# Mutating a minibinder against ribosomal protein L39E

The surface this binder covers on ribosomal protein L39E from Negativicoccus succinicivorans is mostly helical. One helix presents both acidic and hydrophobic side chains, with a loop leading into it and a strand following it. Part of a second helix completes the patch.

The target sequence: MAGNRDLIDGVSAALYNAFGVPVYTDFQRQNAIFPCFFIERITHGEEQELDRRYWRTNHFDIHYFATRDGVDIDTLELTDIADTMTLVLEYIDVGGALVRGERMEWRETDGVLHFYISYDFHIMRPREKVENMQTLDAKGRVNDGNKEN

The 75-residue starting binder: GISYELEVEDLPEERQLEATIRITRDGVVRTVRVSRPSRLITVERLAERGAKMARAVGNAPSFAAAPAETEFTSN

Here is the predicted structure of the unmutated complex.
């Protein structure tokens, strides 16, 4: 089952395997090494579909910084990075399962590439486990609040 | 292993150079076509960038699950 940490790790691994540059999830420009990526999750949502099945959505803005100050960018460098990102982020490994990236688009703003992508997947919320509570309830229901005091 | 074949073609009527990159990994072939304005890039530079793309794509975790052909064009 894929979690949010597994998803970010999957994106980060795909970028690092493809480009071999630092991938940040907590970006501090003064400490960063360039070129690099910064993964920002800009929105997430969850909708119940039926019973315990939910649809989870995750939208990312992946920044690519070719240089520290956004100047001296080769005319086609960001386009080539974005095209490569399209190919390598289409399917990523999230906790041992492949998850497809969708709704890819990109643009350049002030020398920074912004690559937008969504990873959506189903999750199943577990059923409640209550058998151990019968044993605990038989003992704990008797007002065991004094075990705190 | 991973291998690739790369060919760059001049498309003068479109004023484009087109790289065709065929990447083979474990018997599976993916083809990527990249077109760029010939005023902005040379054959040699497009081939170099195509080679970098080929290595990146060949290392992708889901190489076999991705579409067999993909095209990119810029003006």
């Amino acid at each position: 089952m894929a979690g949010n940490r597994d998803l970010i790790d999957g994106v980060s691994a795909a970028l690092y395997n493809a480009f071999g540059v630092p991938v940040y999830t907590d970006f501090q420009r003064q400490n960063a090494i360039f070129p690099c990526f910064f993964i920002e999750r800009i929105t997430h949502g969850e909708e119940q579909e039926l019973d315990r099945r939910y649809w989870r959505t995750n939208h990312f803005d992946i920044h690519y910084f070719a240089t520290r100050d956004g100047v001296d960018i080769d005319t086609l460098e960001l386009t080539d990075i974005a095209d490569t990102m399209t190919l390598v982020l289409e399917y990523i490994d999230v906790g041992g399962a492949l998850v497809r990236g969708e709704r890819m688009e990109w643009r350049e703003t002030d020398g920074v590439l912004h690559f937008y992508i969504s990873y959506d997947f189903h999750i199943m919320r577990p059923r409640e486990k209550v058998e151990n509570m019968q044993t605990l309830d038989a003992k704990g229901r008797v007002n065991d609040g004094n075990k705190e005091n | 292993g991973i291998s690739y074949e790369l060919e760059v073609e001049d498309l003068p009527e479109e004023r484009q150079l087109e790289a065709t990159i065929r990447i083979t990994r474990d018997g599976v072939v993916r083809t990527v076509r990249v077109s760029r304005p010939s005023r902005l890039i040379t054959v040699e530079r497009l081939a170099e960038r195509g080679a970098k793309m080929a290595r990146a794509v060949g290392n992708a975790p889901s190489f076999a699950a991705a579409p067999a052909e993909t095209e990119f064009t810029s003006n």

All structures and binding outcomes here come from computation, not measurement. Each candidate mutates the running best, the top-ranked binder so far, and mutations carry forward only if the candidate outranks it.

## R36→H

Binder R36, on the third strand, rests against target L76 and forms salt bridges with D80 and D83. With R36→H in place, the target is predicted to be engaged less well than by the running best.

Histidine still meets L76 and hydrogen-bonds to D80, but both salt bridges go, and binder M53 and F72 lose some packing. A shorter, mostly neutral side chain probably suits these acids less well.

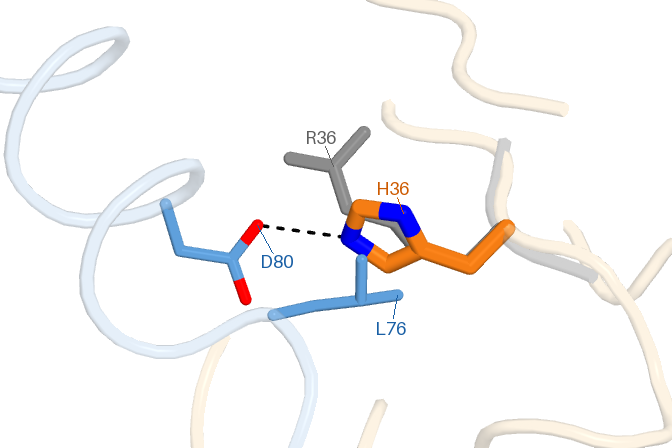
R36→H beside target L76 and D80, with the old binder laid onto the new pose, the old side chain gray, the new one orange and target residues blue. The close-ups each come from a single predicted structure, whose polar contacts are dashed; the discussion ignores those that don't recur across predictions.

## A65→S

Binder A65 sits in a loop and only grazes target Y91 and L98. Following A65→S, the modelled complex is about equally stable, so alanine stays.

Serine grazes the same pair, suggesting that its hydroxyl has little to work with. Binder S62 loses its hydrogen bond to the target Y91 backbone at no evident cost.

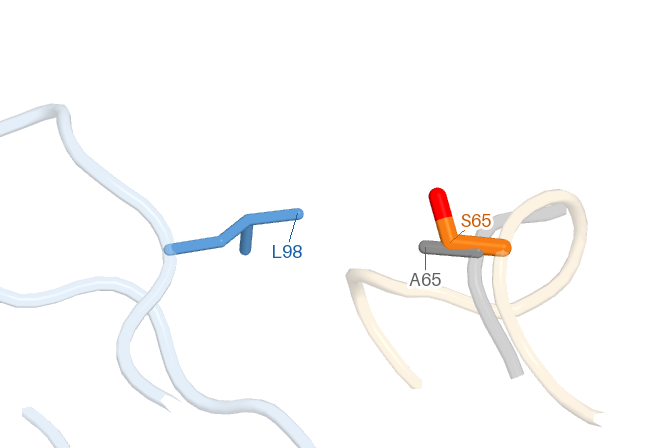
A65→S near target L98.

## R36→Y

This candidate puts an aromatic ring in place of the binder arginine that contacts target L76, D80 and D83. According to the prediction, R36→Y makes the binder far worse at holding the target.

No reliable pose emerges. As with histidine, the missing positive charge is a likely cause, and the broad ring may also fit poorly.

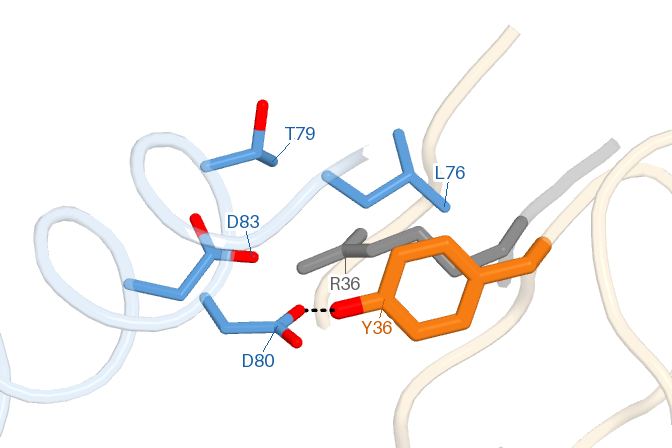
R36→Y with target L76, T79, D80 and D83.

## A60→E

Binder A60, in a loop, nestles against target V88. Relative to the running best, A60→E greatly weakens the computed association.

The binder cannot be placed with confidence. Glutamate plausibly brings too much bulk and charge to a small hydrophobic contact on an already acidic target.

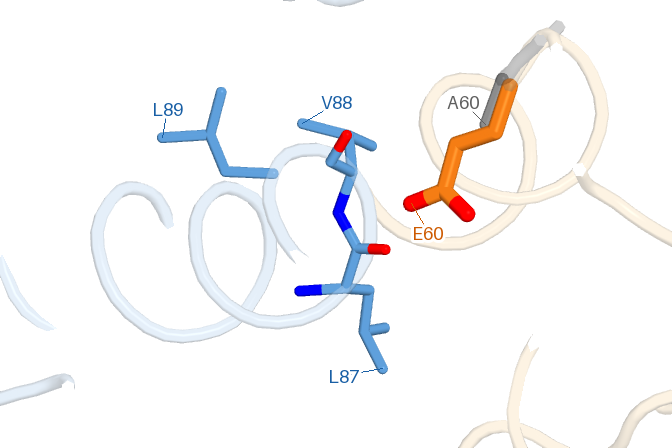
A60→E laid onto the earlier design's pose, with target L87, V88 and L89.

## F72→H

Binder F72, on the fourth strand, lies across target D83, T86 and L87. With F72→H in place, predicted engagement of the target is far poorer.

Histidine finds no lasting contact. Elsewhere, binder R30 pairs with target E90 as binder P67 leaves it, and binder P61 meets target N17. The smaller, more polar ring seems unable to cover this stretch of helix.

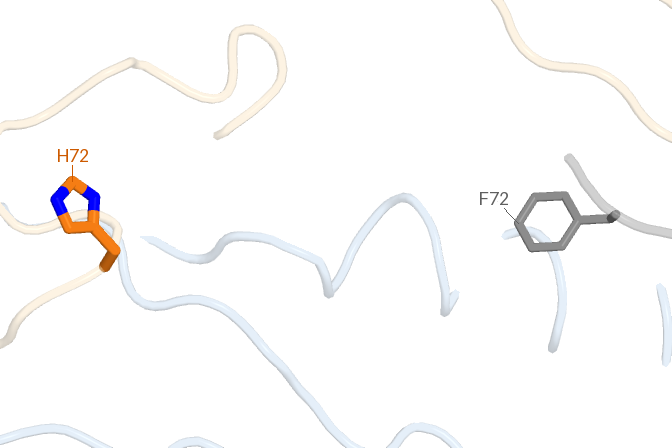
F72→H with the old binder laid onto the new pose and no target residue near enough to draw.

## R49→P, F72→R and S74→D

In the binder's helix, R49 forms salt bridges with target D74 and D80. Binder F72 covers target D83, T86 and L87, while binder loop residue S74 skims target L76 and T79. Following R49→P, F72→R and S74→D, the complex is expected to be far less stable.

Its arrangement is uncertain. Proline could disrupt the helix, arginine could spoil hydrophobic packing, and aspartate could repel the target's acids, but these effects cannot be separated.

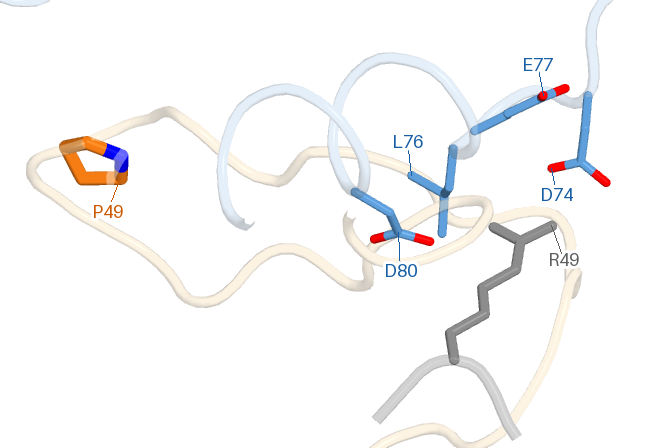
R49→P laid onto the earlier design's pose, with target D74, L76, E77 and D80.

## K52→R

Binder K52, also in the helix, has no consistent partner on the target. According to the prediction, K52→R makes the binder far better at holding the target, and this candidate becomes the running best.

Arginine forms a salt bridge with target E77, while binder R49 gives up its bridge to target D74. Since the charge is unchanged, the gain probably comes from arginine's longer reach and its flat guanidinium group, which pairs well with a carboxylate.

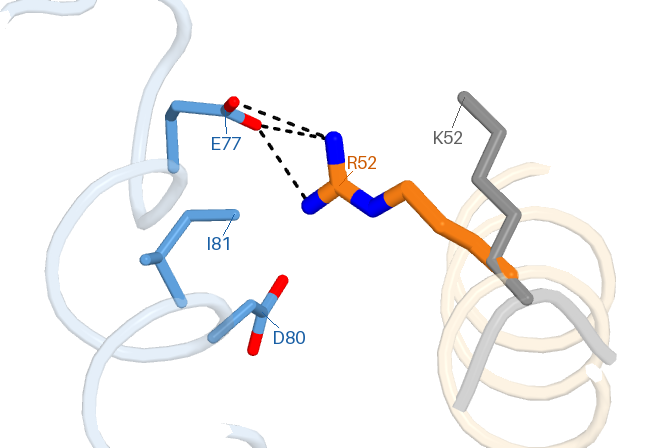
K52→R with target E77, D80 and I81.

## M53→R

In the running best, binder helix residue M53 presses against target D83, T84 and L87. M53→R sharply weakens the predicted association.

There is no trustworthy pose to inspect. Despite the nearby acids, this position probably needs nonpolar packing, and burying a charge beside target L87 would be costly.

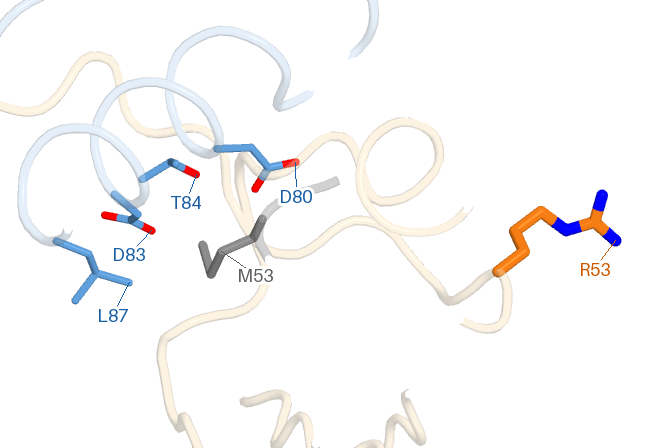
M53→R laid onto the earlier design's pose, with target D80, D83, T84 and L87.

## M53→V

Here valine replaces the same binder methionine over target D83, T84 and L87. With M53→V in place, the modelled binder engages the target far less well.

Again the pose is unresolved. Hydrophobicity alone appears insufficient: valine is short, branched and less comfortable in a helix, whereas methionine can extend and bend to fit.

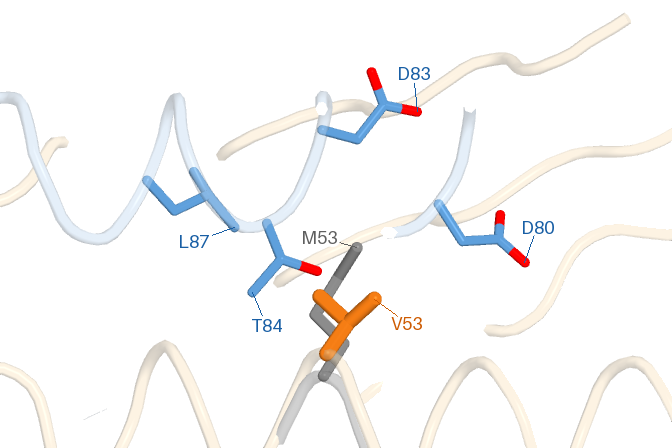
M53→V laid onto the earlier design's pose, with target D80, D83, T84 and L87.

## F72→I

This mutation swaps the binder's ring over target D83, T86 and L87 for a branched aliphatic group. Following F72→I, the computed complex is much less stable.

Isoleucine keeps D83 and L87 but misses T86. Binder P61 gains target N17, while binder R36 and L40 slip off target L76 and binder R52 loses target E77. Together with the histidine result, this suggests that a large nonpolar ring helps seat the whole interface.

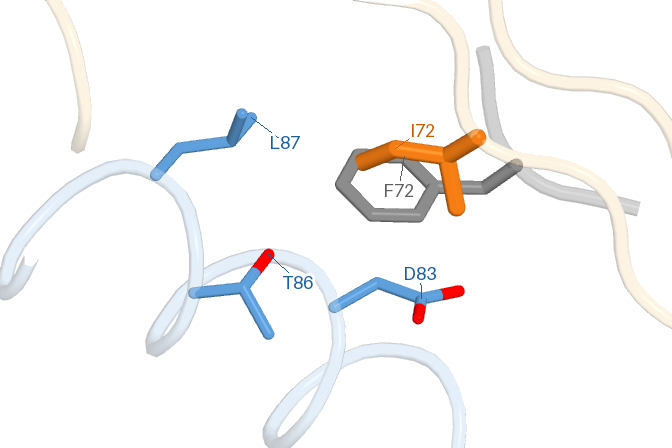
F72→I with target D83, T86 and L87.

## L40→D

Binder loop residue L40 leans on target T75 and L76. The prediction is that L40→D leaves the binder much worse at holding the target.

Aspartate only brushes L76, and binder R49 trades a hydrogen bond to the target T75 backbone for a salt bridge with target D74. Lost hydrophobic cover and added negative charge near an acidic loop probably both hurt.

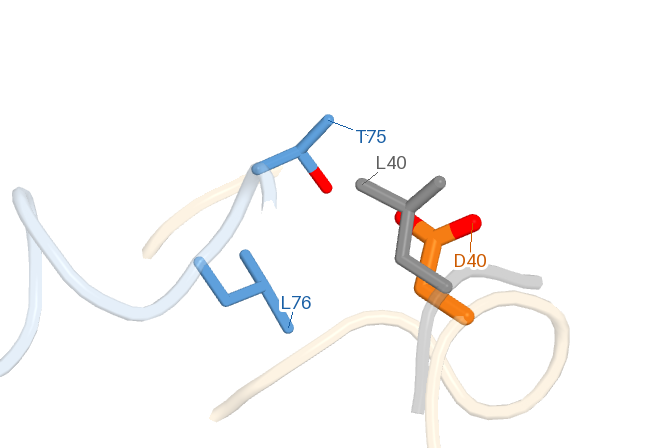
L40→D beside target T75 and L76.

## R49→M

Binder R49 hydrogen-bonds to the target T75 backbone and lies against target D80, forming a salt bridge. Relative to the running best, R49→M greatly weakens the modelled association.

Methionine retains only the packing against D80. Binder R52 picks up a bridge to that acid as binder R36 loses its own, and binder R36 and L40 both leave target L76. A long side chain without charge is apparently not enough.

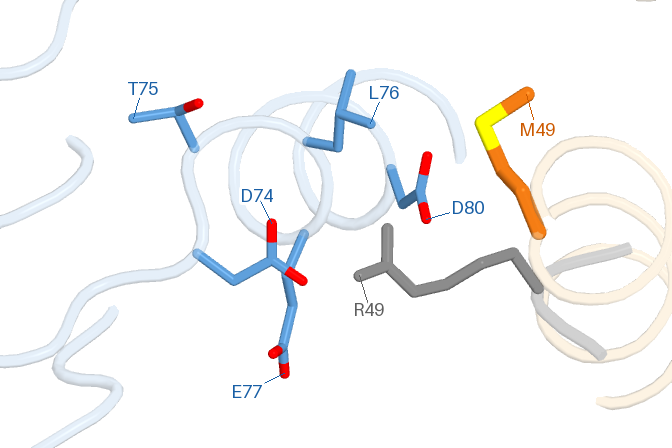
R49→M with target D74, T75, L76, E77 and D80.

## L40→N, A56→W and S62→N

Binder L40 touches target T75 and L76, and A56 in the binder's helix meets target A18. Binder loop residue S62 rests on target Y91 and hydrogen-bonds to its backbone. With L40→N, A56→W and S62→N in place, the target is expected to be engaged far more poorly.

The prediction settles on no dependable pose. Tryptophan may crowd A18, or losing leucine may uncover L76, but no single mutation can be blamed.

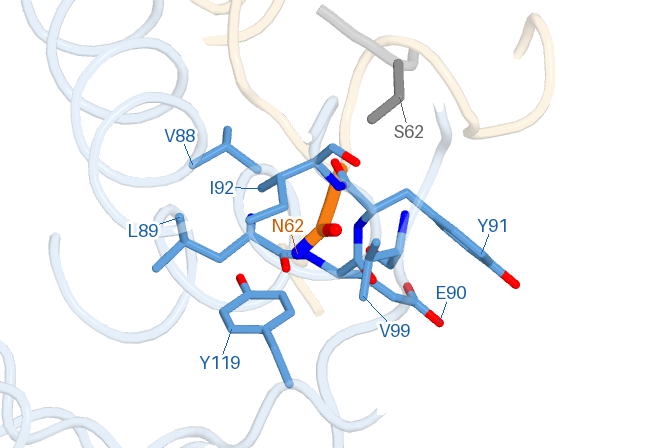
S62→N laid onto the earlier design's pose, with target residues including V88, E90, Y91 and I92.

## E18→L, R49→K and A66→L

Binder E18, on the second strand, makes no regular target contact. Binder R49 engages target T75 and D80, and binder loop residue A66 lightly touches target E90 and Y91. Following E18→L, R49→K and A66→L, the predicted complex is more stable, and all three carry forward.

Binder K49 bridges target E77 and D80, and binder L66 settles against target L87, which binder M53 no longer contacts. Binder L18 still has no steady partner. Retained charge plus new hydrophobic packing could explain the gain, though the individual contributions are unknown.

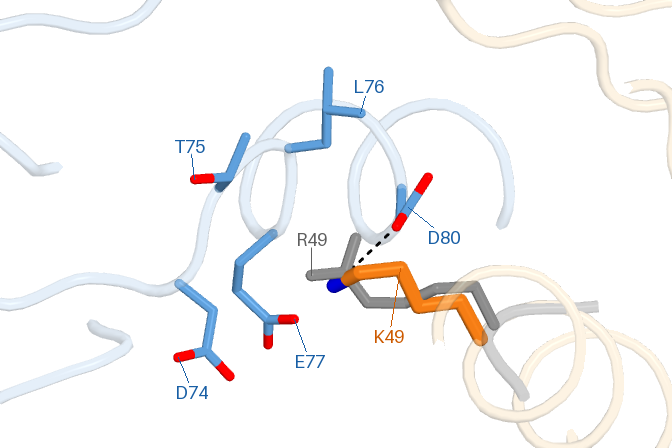
R49→K with target D74, T75, L76, E77 and D80.

## S62→G

Binder S62 now hydrogen-bonds to the backbone of target L87 and sits against target Y91. According to the prediction, S62→G makes the binder better at holding the target, so it joins the running best.

Glycine merely skims target Y91 and L98. Binder P61 gains target I92 and binder L66 gains target E90, while binder A60 leaves target V88. The loop may settle more favorably without serine, though glycine's own contacts do not explain the gain.

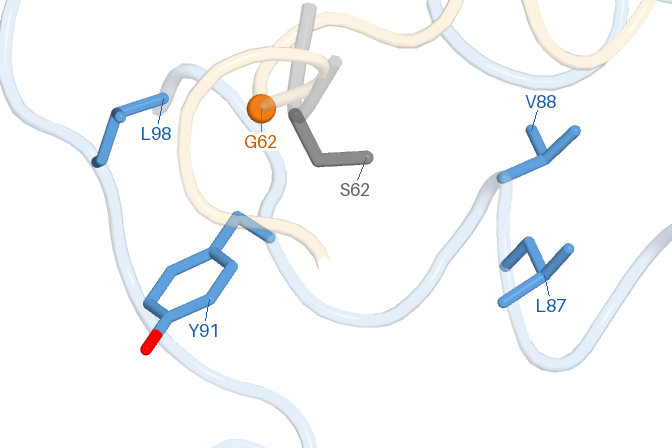
S62→G with target L87, V88, Y91 and L98.

## R45→F

Binder helix residue R45 forms a salt bridge with target D74. Relative to the running best, R45→F severely weakens the computed association.

The binder's placement becomes uncertain. A likely reason is that phenylalanine offers the aspartate neither a charge nor a hydrogen bond.

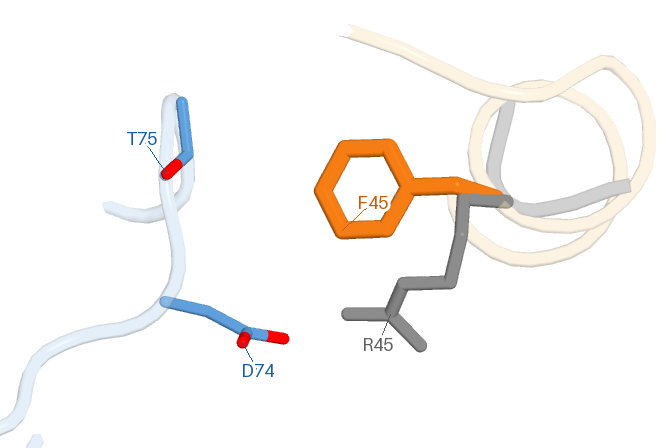
R45→F laid onto the earlier design's pose, with target D74 and T75.

## G62→F

Binder G62 makes only glancing contact with target Y91 and L98. With G62→F in place, the target is predicted to be engaged about as well as by the running best, so glycine stays.

The ring lies against target Y91, I92, D93 and L98. Binder K49 gains a hydrogen bond to the target T75 backbone, and binder L66 loses target E90. There seems to be room for bulk here, but the contacts do not explain why the extra packing brings no benefit.

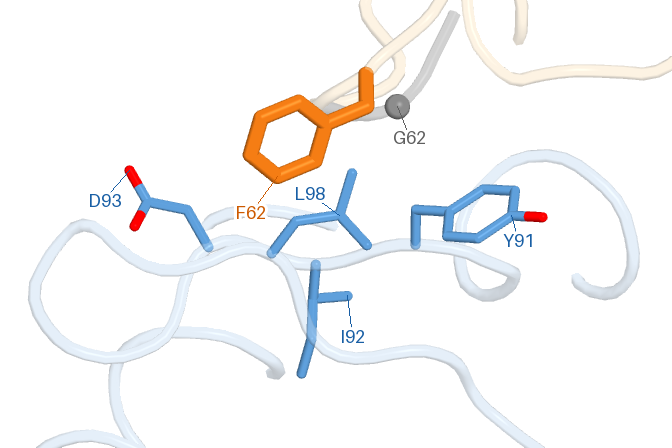
G62→F with target Y91, I92, D93 and L98.

## What this target wants from a binder

The best design overall carries E18→L, R49→K, K52→R, S62→G and A66→L. Its predicted binding is far better than the starting binder's, and its interface is modelled with confidence.

Its sequence: GISYELEVEDLPEERQLLATIRITRDGVVRTVRVSRPSRLITVERLAEKGARMARAVGNAPGFAALPAETEFTSN

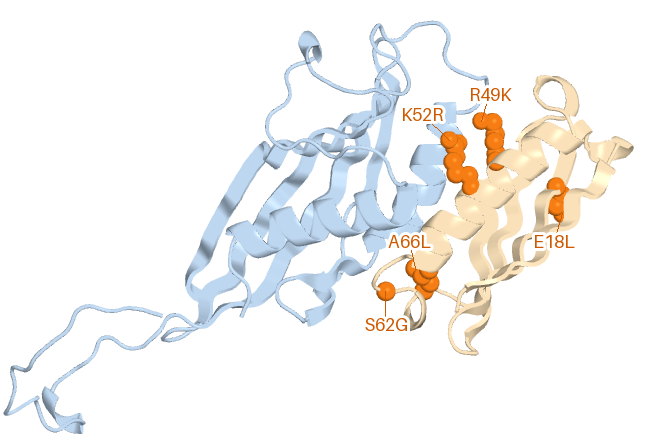
The final complex, with the target pale blue, the binder pale orange and side chains that differ from the start as orange spheres.

The predictions favor long, positive side chains facing the target's acids. Binder R36 pairs with target D80 and D83, binder R45 with target D74, binder K49 with target E77 and D80, and binder R52 with target E77. Position 49 accepts lysine or arginine, whereas position 52 strongly prefers arginine.

They also favor well-fitted hydrophobic groups. Binder L40 and I41 cover target L76, and binder V32, V57, L66, T70 and F72 surround target L87. Of the residues tried, phenylalanine does best at binder position 72, and flexible methionine, against target T84, at 53. The binder loop near target Y91 is more forgiving, taking glycine or phenylalanine at 62 and alanine or serine at 65.

The predictions argue against removing the binder's positive charge at 36, 45 or 49, placing acids at 40 or 60, putting a charged or short branched residue at 53, and shrinking the side chain at 72.